# Side-chain swaps in a minibinder against shikimate kinase

The target is shikimate kinase from an uncultured bacterium.

Target sequence: MLIILFGLSGSGKNFVGEILAKEFHFHYWDADAALPEKMREAIAHKQFFTQAMRDEMTELVIKKIDALQSQHEHLVISQALYKEKNRTTLSIAFPGAIFVHVKTTLENIRTRLNKRKNGISYDYAYQISQFFEEPLLAHKILINESDQNAIIGQIKPWLVE

Starting binder sequence: QSSSSSSSSSSRRFRERVRQFIEYAERLFQRVERNGDMDDDEYRRLDEKLDQLEAVLRNRDFEKAREEFRKIARELVDELMELLEEIR

The predicted pose of the binder on its target:
Amino acid sequence: MLIILFGLSGSGKNFVGEILAKEFHFHYWDADAALPEKMREAIAHKQFFTQAMRDEMTELVIKKIDALQSQHEHLVISQALYKEKNRTTLSIAFPGAIFVHVKTTLENIRTRLNKRKNGISYDYAYQISQFFEEPLLAHKILINESDQNAIIGQIKPWLVE
Amino acid sequence: QSSSSSSSSSSRRFRERVRQFIEYAERLFQRVERNGDMDDDEYRRLDEKLDQLEAVLRNRDFEKAREEFRKIARELVDELMELLEEIR
């Protein structure tokens, strides 16, 4: 089984991924922690990603998921995936993947980003949020209010579908 | 469970995934169509690619069908997403 967690920076995709790893025994990989140097440099200089950067990253993610699937039956990955094009590219490569939009309040995002020692600022996260496209592909919505039991309760029905 | 001896169940699952993708692609096509900016050549080209995806469901060579699916699906989505971006 492959789960792809996506959503805004600060929505708590890592928290959800760790829950799937600990409670449901998925192998968790955070693709946002493995960005190529050009994308890391763009973030450091408060510049925006080009579509070419997003497309290149998506091809790297496909290769990594292919490698991880050979080693793990249950895999969860997290990536922001702001553009529908890139979400759809992943769905073509992995037609059985479950896409999960991890959502939370702007207040929770602000609080989480302000607490991070190394990461993007809330101001930059707010600016890049304008590039987030409403998902048109089939997906689940997970409301993350930092309650592990509530997150588990939302996930369980999807694992038996 | 990915052994070659299980190819008939893998083929059935693959075809289910292709049907789901065709439904998604048809929704994208409808969205582009509703905005009224698609010319006759674009419509014909996209419609032909949808027909080619449906033909993948009838291809009994599973490995060939997988290769065709990935190629055709990628081309179709790239064109549909370009047209959707122009509408925005």
């Amino acid at each position: 089984m492959l789960i792809i967690l996506f959503g805004l920076s600060g929505s708590g995709k890592n928290f959800v991924g760790e829950i799937l790893a600990k409670e449901f025994h998925f192998h968790y990989w955070d693709a946002d922690a493995a960005l190529p140097e050009k994308m890391r440099e763009a973030i450091a200089h408060k510049q925006f990603f080009t579509q070419a950067m997003r497309d290149e990253m998506t091809e790297l993610v496909i290769k990594k998921i292919d490698a991880l699937q050979s080693q793990h039956e249950h895999l969860v990955i997290s990536q922001a995936l702001y553009k529908e094009k890139n979400r759809t590219t992943l769905s073509i490569a992995f037609p059985g993947a479950i896409f999960v939009h991890v959502k939370t309040t702007l207040e929770n995002i602000r609080t989480r980003l302000n607490k991070r020692k190394n990461g993007i600022s809330y101001d930059y996260a707010y600016q890049i949020s304008q590039f987030f496209e409403e998902p048109l592909l089939a997906h689940k919505i997970l409301i993350n209010e930092s309650d592990q039991n509530a997150i588990i309760g939302q996930i369980k029905p999807w694992l038996v579908e | 469970q990915s052994s070659s001896s299980s190819s008939s169940s893998s083929s059935r699952r693959f075809r289910e995934r292709v049907r789901q993708f065709i439904e998604y692609a048809e929704r994208l096509f409808q969205r582009v169509e509703r905005n009224g900016d698609m010319d006759d050549d674009e419509y014909r080209r996209l419609d032909e690619k949808l027909d080619q995806l449906e033909a993948v469901l009838r291809n009994r060579d599973f490995e060939k069908a997988r290769e065709e699916f990935r190629k055709i699906a990628r081309e179709l989505v790239d064109e549909l997403m370009e047209l959707l971006e122009e509408i925005r």

All structures and binding outcomes here are computed predictions, not measurements.

## Phe69Tyr

Think of Phe69Tyr as a predicted upgrade to binding. In the binder's third helix, Phe69 rests against the target's Ile92. Tyrosine keeps that contact and also reaches target Pro95, although binder Arg17 loses touch with target Gly96. The longer side chain probably helps by spanning the target's helix and the adjoining loop. This mutant becomes the current lead.

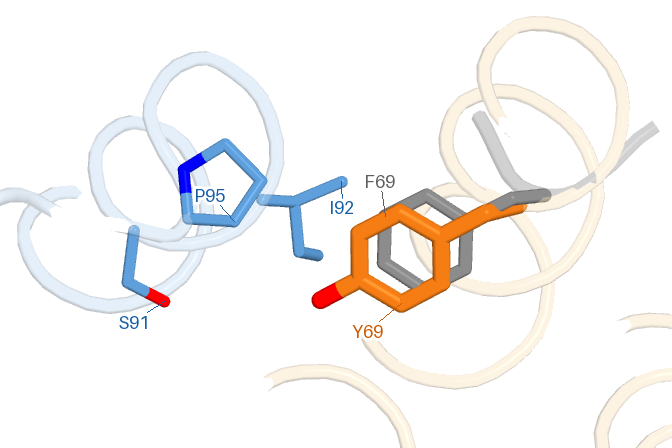
Phe69Tyr, with the old side chain in gray, the new one in orange and target Ser91, Ile92 and Pro95 in blue. These views use one predicted model apiece and draw its polar contacts as dashes; the text goes by what most predictions agree on, which may be fewer bonds.

## Arg17His + Tyr69Leu

In the computational screen, Arg17His + Tyr69Leu is predicted to weaken binding greatly. In the current lead, Arg17 of the first helix lies against target Pro95, and Tyr69 covers target Ile92 and Pro95. The mutant cannot be placed reliably on the target. Shortening both side chains may remove the grip around the proline, but neither swap can be singled out.

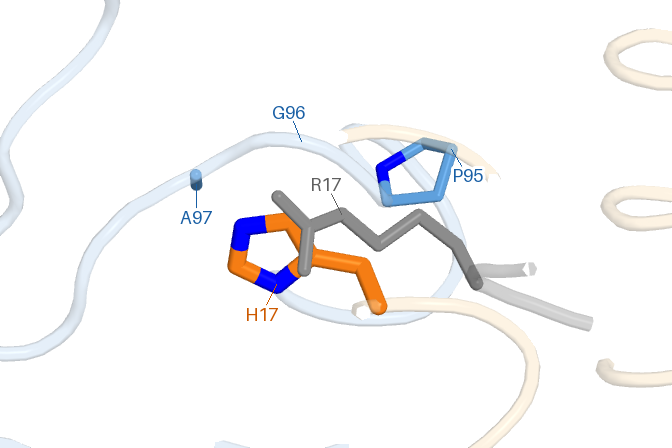
Arg17His beside target Pro95, Gly96 and Ala97.

## Arg70Lys + Met81Phe

With Arg70Lys + Met81Phe introduced, predicted affinity rises sharply. Both sites lie in the binder's third helix. Like arginine, Lys70 touches target Ile92 and hydrogen-bonds to the backbone of target Ala93. Phe81 retains methionine's contacts with target Glu84 and Lys85 and adds Thr88, while binder Arg17 regains target Gly96. The ring's broader coverage is a plausible cause, though the swaps are not separated. Both enter the current lead.

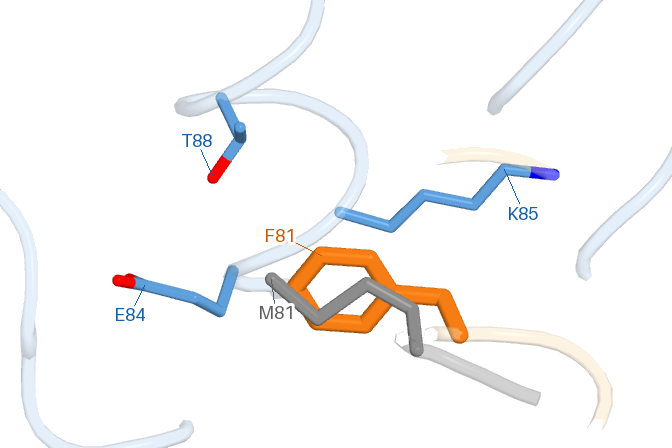
Met81Phe beside target Glu84, Lys85 and Thr88.

## Lys70Gln + Phe81Tyr

Lys70Gln + Phe81Tyr amounts to a major downgrade in predicted binding. Gln70 preserves lysine's contacts and adds a hydrogen bond to the backbone of target Ile92. Tyr81, however, keeps only target Lys85, giving up Glu84 and Thr88. Binder Tyr24 also loses its hydrogen bond to target Glu84, and binder Arg17 leaves target Gly96. The added hydroxyl may fit poorly here, displacing the ring and disturbing its neighbors.

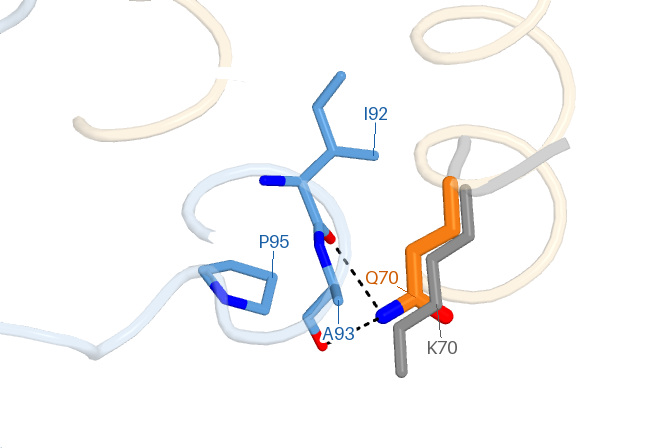
Lys70Gln beside target Ile92, Ala93 and Pro95.

## Arg74Met + Asp78Asn

The screen predicts that Arg74Met + Asp78Asn leaves binding about unchanged. In the third helix, Arg74 forms a salt bridge with target Glu59 and leans on target Thr89. Methionine gives up the bridge, keeps Thr89 and adds Ile92. Asn78, like aspartate, only grazes target Lys85. Nonpolar packing may compensate for the lost charge pair, or the pair may contribute little. The current lead is retained.

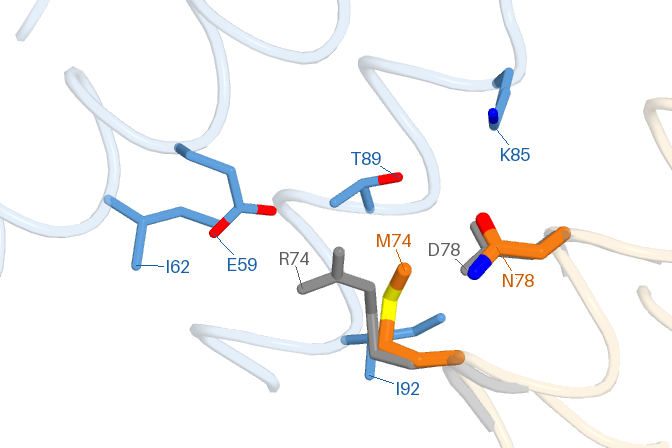
Arg74Met + Asp78Asn among target Glu59, Ile62, Lys85, Thr89 and Ile92.

## Ala73Gly

With Ala73Gly introduced, predicted affinity holds roughly steady. Ala73, in the third helix, presses its methyl group against target Ile92, whereas glycine makes only glancing contact. The methyl apparently adds little, perhaps because larger binder residues already surround the isoleucine. Alanine stays in the current lead.

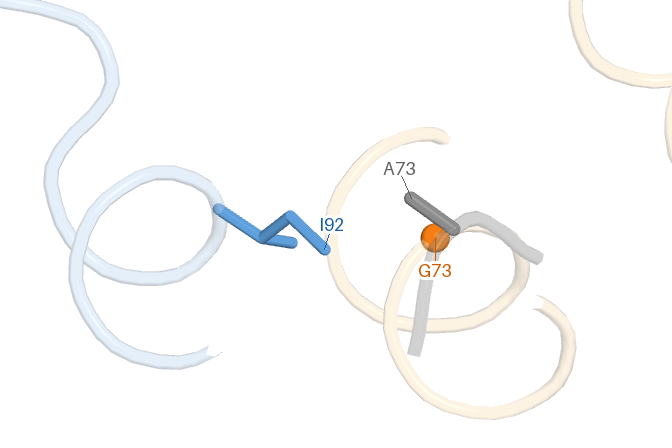
Ala73Gly beside target Ile92.

## Arg27Leu + Ala73Arg

Think of Arg27Leu + Ala73Arg as a large predicted setback. Position 27, in the first helix, just brushes target Leu136 with either side chain. Arg73 still meets target Ile92, but binder Phe21 and Tyr69 both lose that residue, and binder Arg17 loses target Gly96. A long, charged side chain in alanine's small space probably pushes the aromatic rings away, although an effect of Leu27 is not excluded.

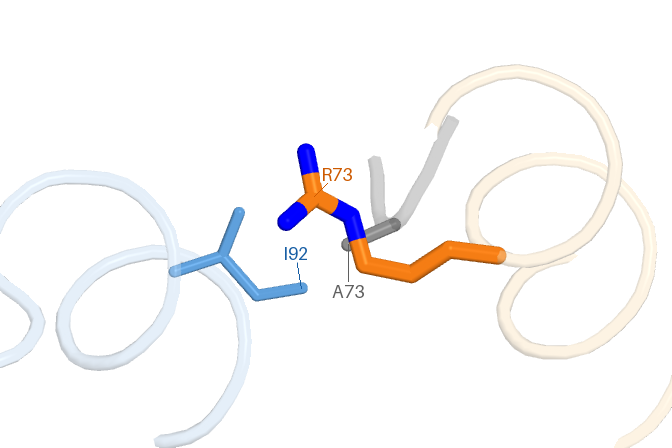
Ala73Arg beside target Ile92.

## Arg17Met + Tyr24Val

In the screen, Arg17Met + Tyr24Val is predicted to weaken binding. Tyr24, in the first helix, hydrogen-bonds to target Glu84 and Thr88 and packs against Thr88, Leu136 and Leu137. Valine reaches only Leu136, and Met17 keeps target Pro95 but not Gly96. Binder Phe21 picks up target Thr88 as binder Phe81 loses it. The likeliest cost is the loss of tyrosine's combined polar and nonpolar contacts.

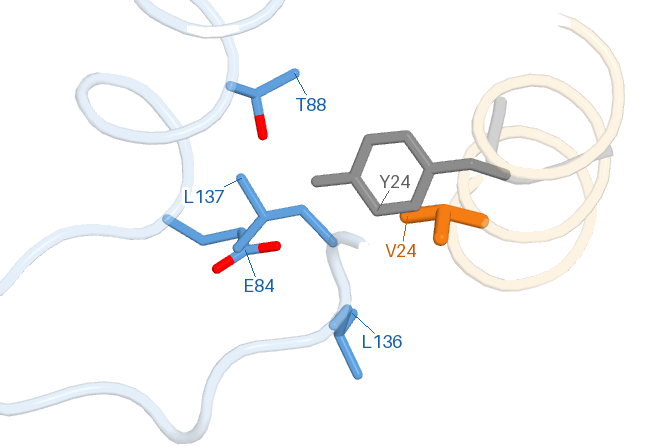
Tyr24Val beside target Glu84, Thr88, Leu136 and Leu137.

## Phe21Val + Arg27Phe

With Phe21Val + Arg27Phe introduced, predicted affinity falls steeply. In the first helix, Phe21 sits against target Ile92, while valine only skims target Ser91, Ile92 and Leu137. Phe27 meets target Leu136 more fully than arginine does, but the binder shifts position. Its Arg13, Phe14 and Arg17 find new contacts at target Glu161, Pro95 and Ser91, respectively, while its Arg17 leaves target Gly96 and its Tyr24 loses its hydrogen bonds. The ring at 21 may be needed to keep the helix seated, though Phe27 could also drive the shift.

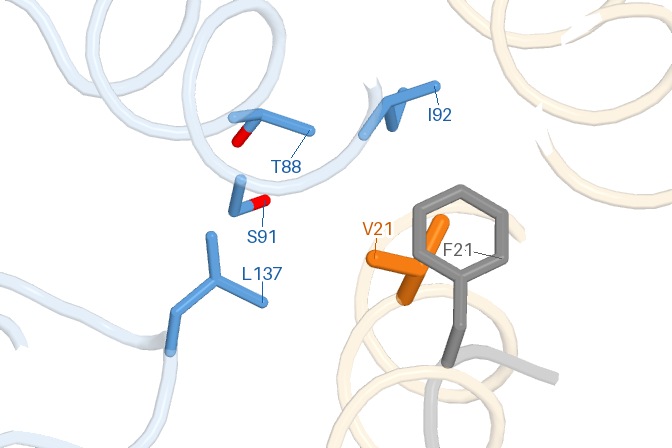
Phe21Val beside target Thr88, Ser91, Ile92 and Leu137.

## Phe81Met + Glu85Asn

Phe81Met + Glu85Asn is a substantial downgrade in predicted binding. Returning to methionine keeps target Glu84 and Lys85 but forfeits Thr88. Further along the third helix, Asn85 removes a negative charge near target Glu133 and makes no lasting contact. Elsewhere, binder Phe14 and Lys70 gain packing on target Pro95 and Ala93, respectively, and binder Arg17 loses target Gly96. Relieving charge repulsion would be expected to help, so suspicion falls on the missing ring.

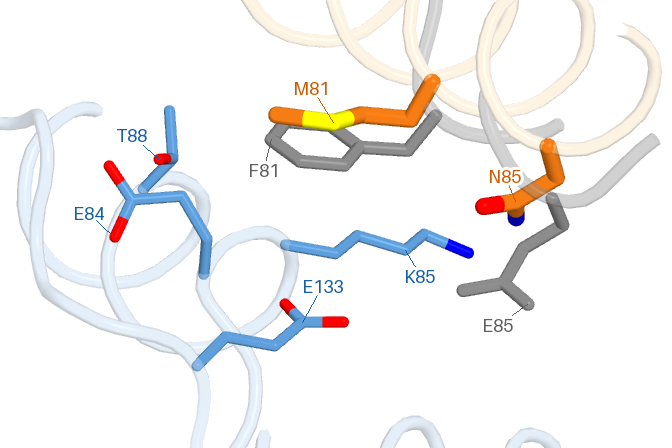
Phe81Met + Glu85Asn near target Glu84, Lys85, Thr88 and Glu133.

## Val77Trp + Asp78Trp

The screen predicts much weaker binding for Val77Trp + Asp78Trp. Val77, in the third helix, packs against target Thr88 and Ile92. Trp77 keeps these, adds target Lys85, and hydrogen-bonds to the Lys85 backbone and to Thr89. Trp78 remains peripheral. The binder's first helix gains contacts along the target's Pro95 to Ala97 loop, but binder Tyr24 loses its hydrogen bond to target Thr88 and its packing on Leu137. The added bulk probably unsettles the fit, outweighing the new contacts.

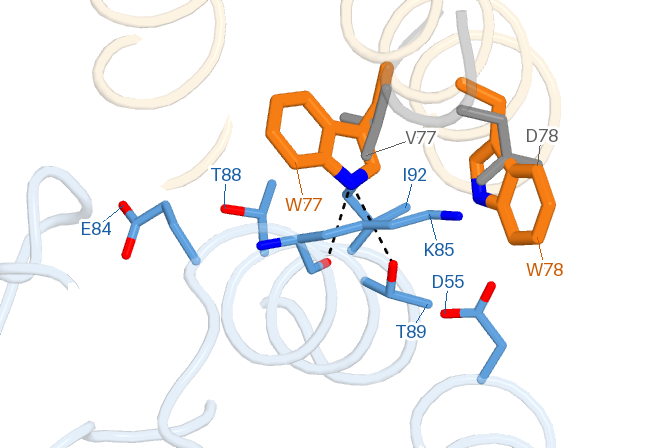
Val77Trp + Asp78Trp among target Asp55, Glu84, Lys85, Thr88, Thr89 and Ile92.

## Arg27Lys + Phe81Leu

With Arg27Lys + Phe81Leu introduced, predicted affinity drops sharply. Lys27 gives up arginine's marginal contact with target Leu136. Leu81, like methionine, touches target Glu84 and Lys85 but misses Thr88. Binder Arg74 also loses target Thr89, and binder Val77 loses target Ile92. This again suggests that phenylalanine helps seat the third helix in a way these aliphatic side chains do not.

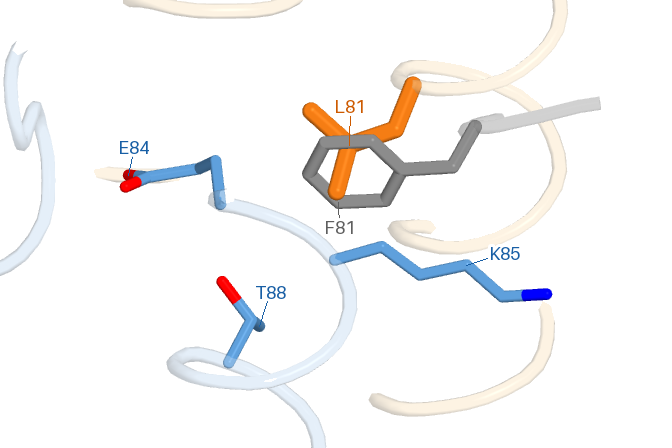
Phe81Leu beside target Glu84, Lys85 and Thr88.

## Tyr24Phe + Arg88Ala

Think of Tyr24Phe + Arg88Ala as a predicted downgrade. Phe24 packs against target Glu84, Thr88 and Leu136, but it cannot make tyrosine's hydrogen bonds and no longer reaches Leu137. At the binder's C-terminus, Ala88 abolishes arginine's salt bridge with target Glu133. Binder Phe81 loses target Thr88, and new first-helix contacts with target Pro95, Ala97 and Glu161 do not compensate. Either the missing hydroxyl or the missing bridge could be responsible.

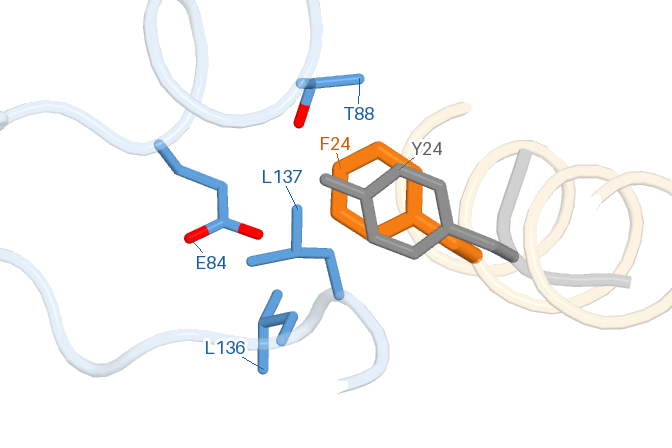
Tyr24Phe beside target Glu84, Thr88, Leu136 and Leu137.

## Arg88Gln

In the screen, Arg88Gln is predicted to leave binding essentially unchanged. Binder Arg88 pairs with target Glu133 but also lies near the like charge of target Lys83, whereas glutamine has no persistent partner. Attraction and repulsion may roughly cancel. The bridge thus looks dispensable, which points toward Tyr24Phe as the costly swap in the previous mutant. The current lead keeps arginine.

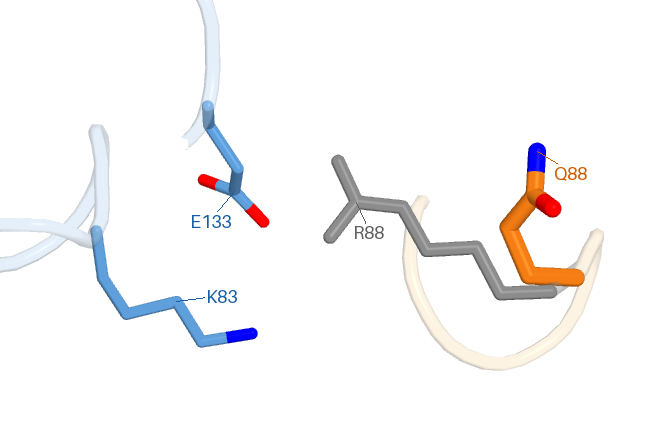
Arg88Gln near target Lys83 and Glu133.

## Ala73Tyr

With Ala73Tyr introduced, predicted affinity falls greatly. Alanine fits against target Ile92, but with tyrosine the model finds no dependable binding arrangement. Since glycine is tolerated and the arginine mutant also fares poorly, this position appears to have room only for a small residue.

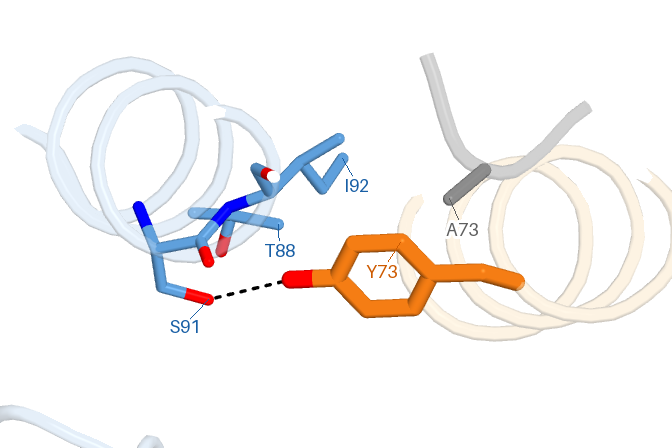
Ala73Tyr beside target Thr88, Ser91 and Ile92.

## Lys70Phe

Lys70Phe is a roughly neutral swap for predicted binding. Phenylalanine loses lysine's hydrogen bond to the backbone of target Ala93 and instead packs against both Ile92 and Ala93. This site seems to accept nonpolar contact in place of a polar one. Lysine remains in the current lead.

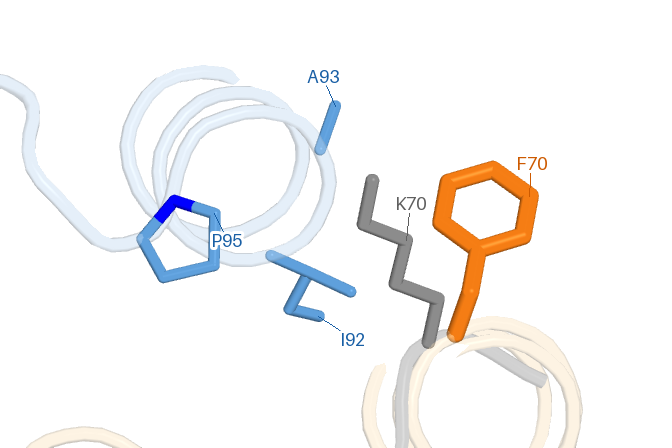
Lys70Phe beside target Ile92, Ala93 and Pro95.

## Arg66Met + Val77Ile

The screen predicts that Arg66Met + Val77Ile strengthens binding. In the third helix, Arg66 has no stable target contact, while methionine settles against target Pro95. Ile77 touches target Thr88 and Ile92, as valine does, and its extra carbon may fill the space better without tryptophan's bulk. Either modest nonpolar addition could account for the gain. Both join the current lead.

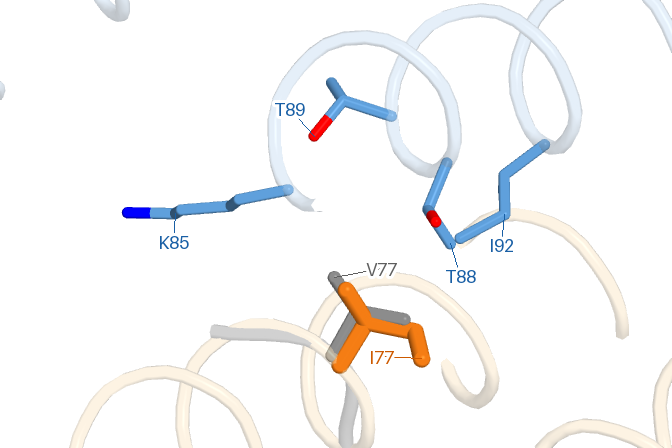
Val77Ile beside target Lys85, Thr88, Thr89 and Ile92.

## Arg13Leu + Tyr24Phe

With Arg13Leu + Tyr24Phe introduced, predicted affinity falls. Leu13, in the first helix, loses only arginine's faint contact with target Glu161. Phe24 again packs against target Glu84, Thr88 and Leu136 without the hydrogen bonds or the Leu137 contact, and binder Phe81 again loses target Thr88. The repeated pattern with a different accompanying swap supports a role for the tyrosine hydroxyl. The current lead stands.

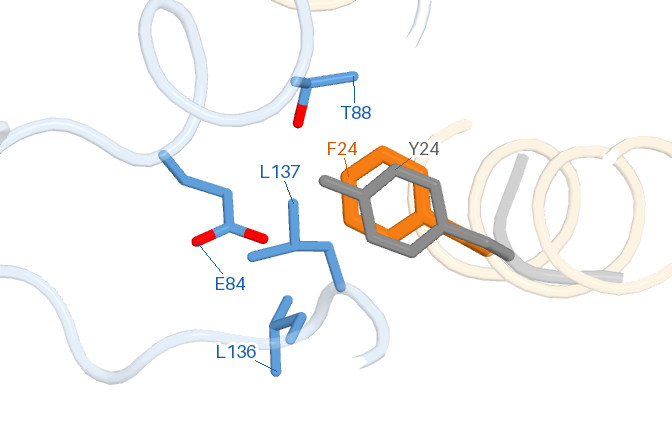
Tyr24Phe near target Glu84, Thr88, Leu136 and Leu137.

## Final design

The best design overall carries Arg66Met + Phe69Tyr + Arg70Lys + Val77Ile + Met81Phe. It is predicted to bind far better than the starting binder, with a confidently modelled interface.

Final binder sequence: QSSSSSSSSSSRRFRERVRQFIEYAERLFQRVERNGDMDDDEYRRLDEKLDQLEAVLRNRDFEKAMEEYKKIARELIDELFELLEEIR

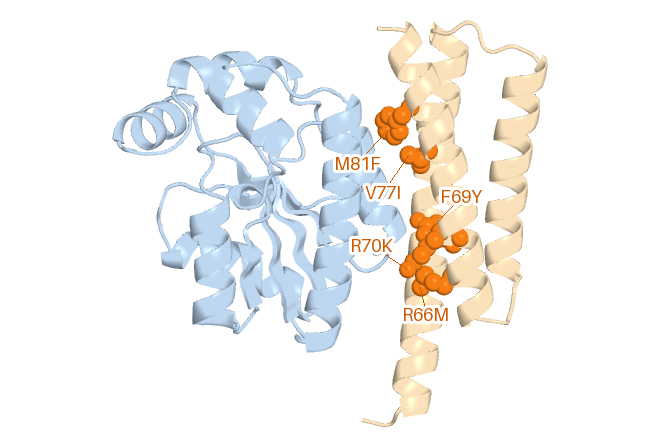
The final complex, with the target in pale blue, the binder in pale orange and side chains that differ from the start as orange spheres.

## What the target wants from a binder

The predictions favor close, largely nonpolar packing around target Thr88, Ile92 and Pro95. On the binder, Phe21 and Tyr69 supply rings against target Ile92, position 73 stays small, and a medium branched residue at 77, isoleucine in the best design, spans target Thr88 and Ile92. Binder Arg17, Met66, Tyr69 and Lys70 cover target Pro95.

The two aromatic sites near target Glu84 appear to differ in their needs. Binder position 24 favors tyrosine, whose hydroxyl bonds to target Glu84 and Thr88 while its ring meets Leu136 and Leu137. Binder position 81 favors phenylalanine over tyrosine, methionine or leucine, though each comparison includes a second swap.

Binder position 70 is more permissive, and the salt bridges from binder Arg74 and Arg88 can be given up with little predicted change. The predictions argue against bulk at binder position 73, paired tryptophans at 77 and 78, shrinking the rings at 21, 24 or 69, and gaining peripheral contacts at the expense of the central fit.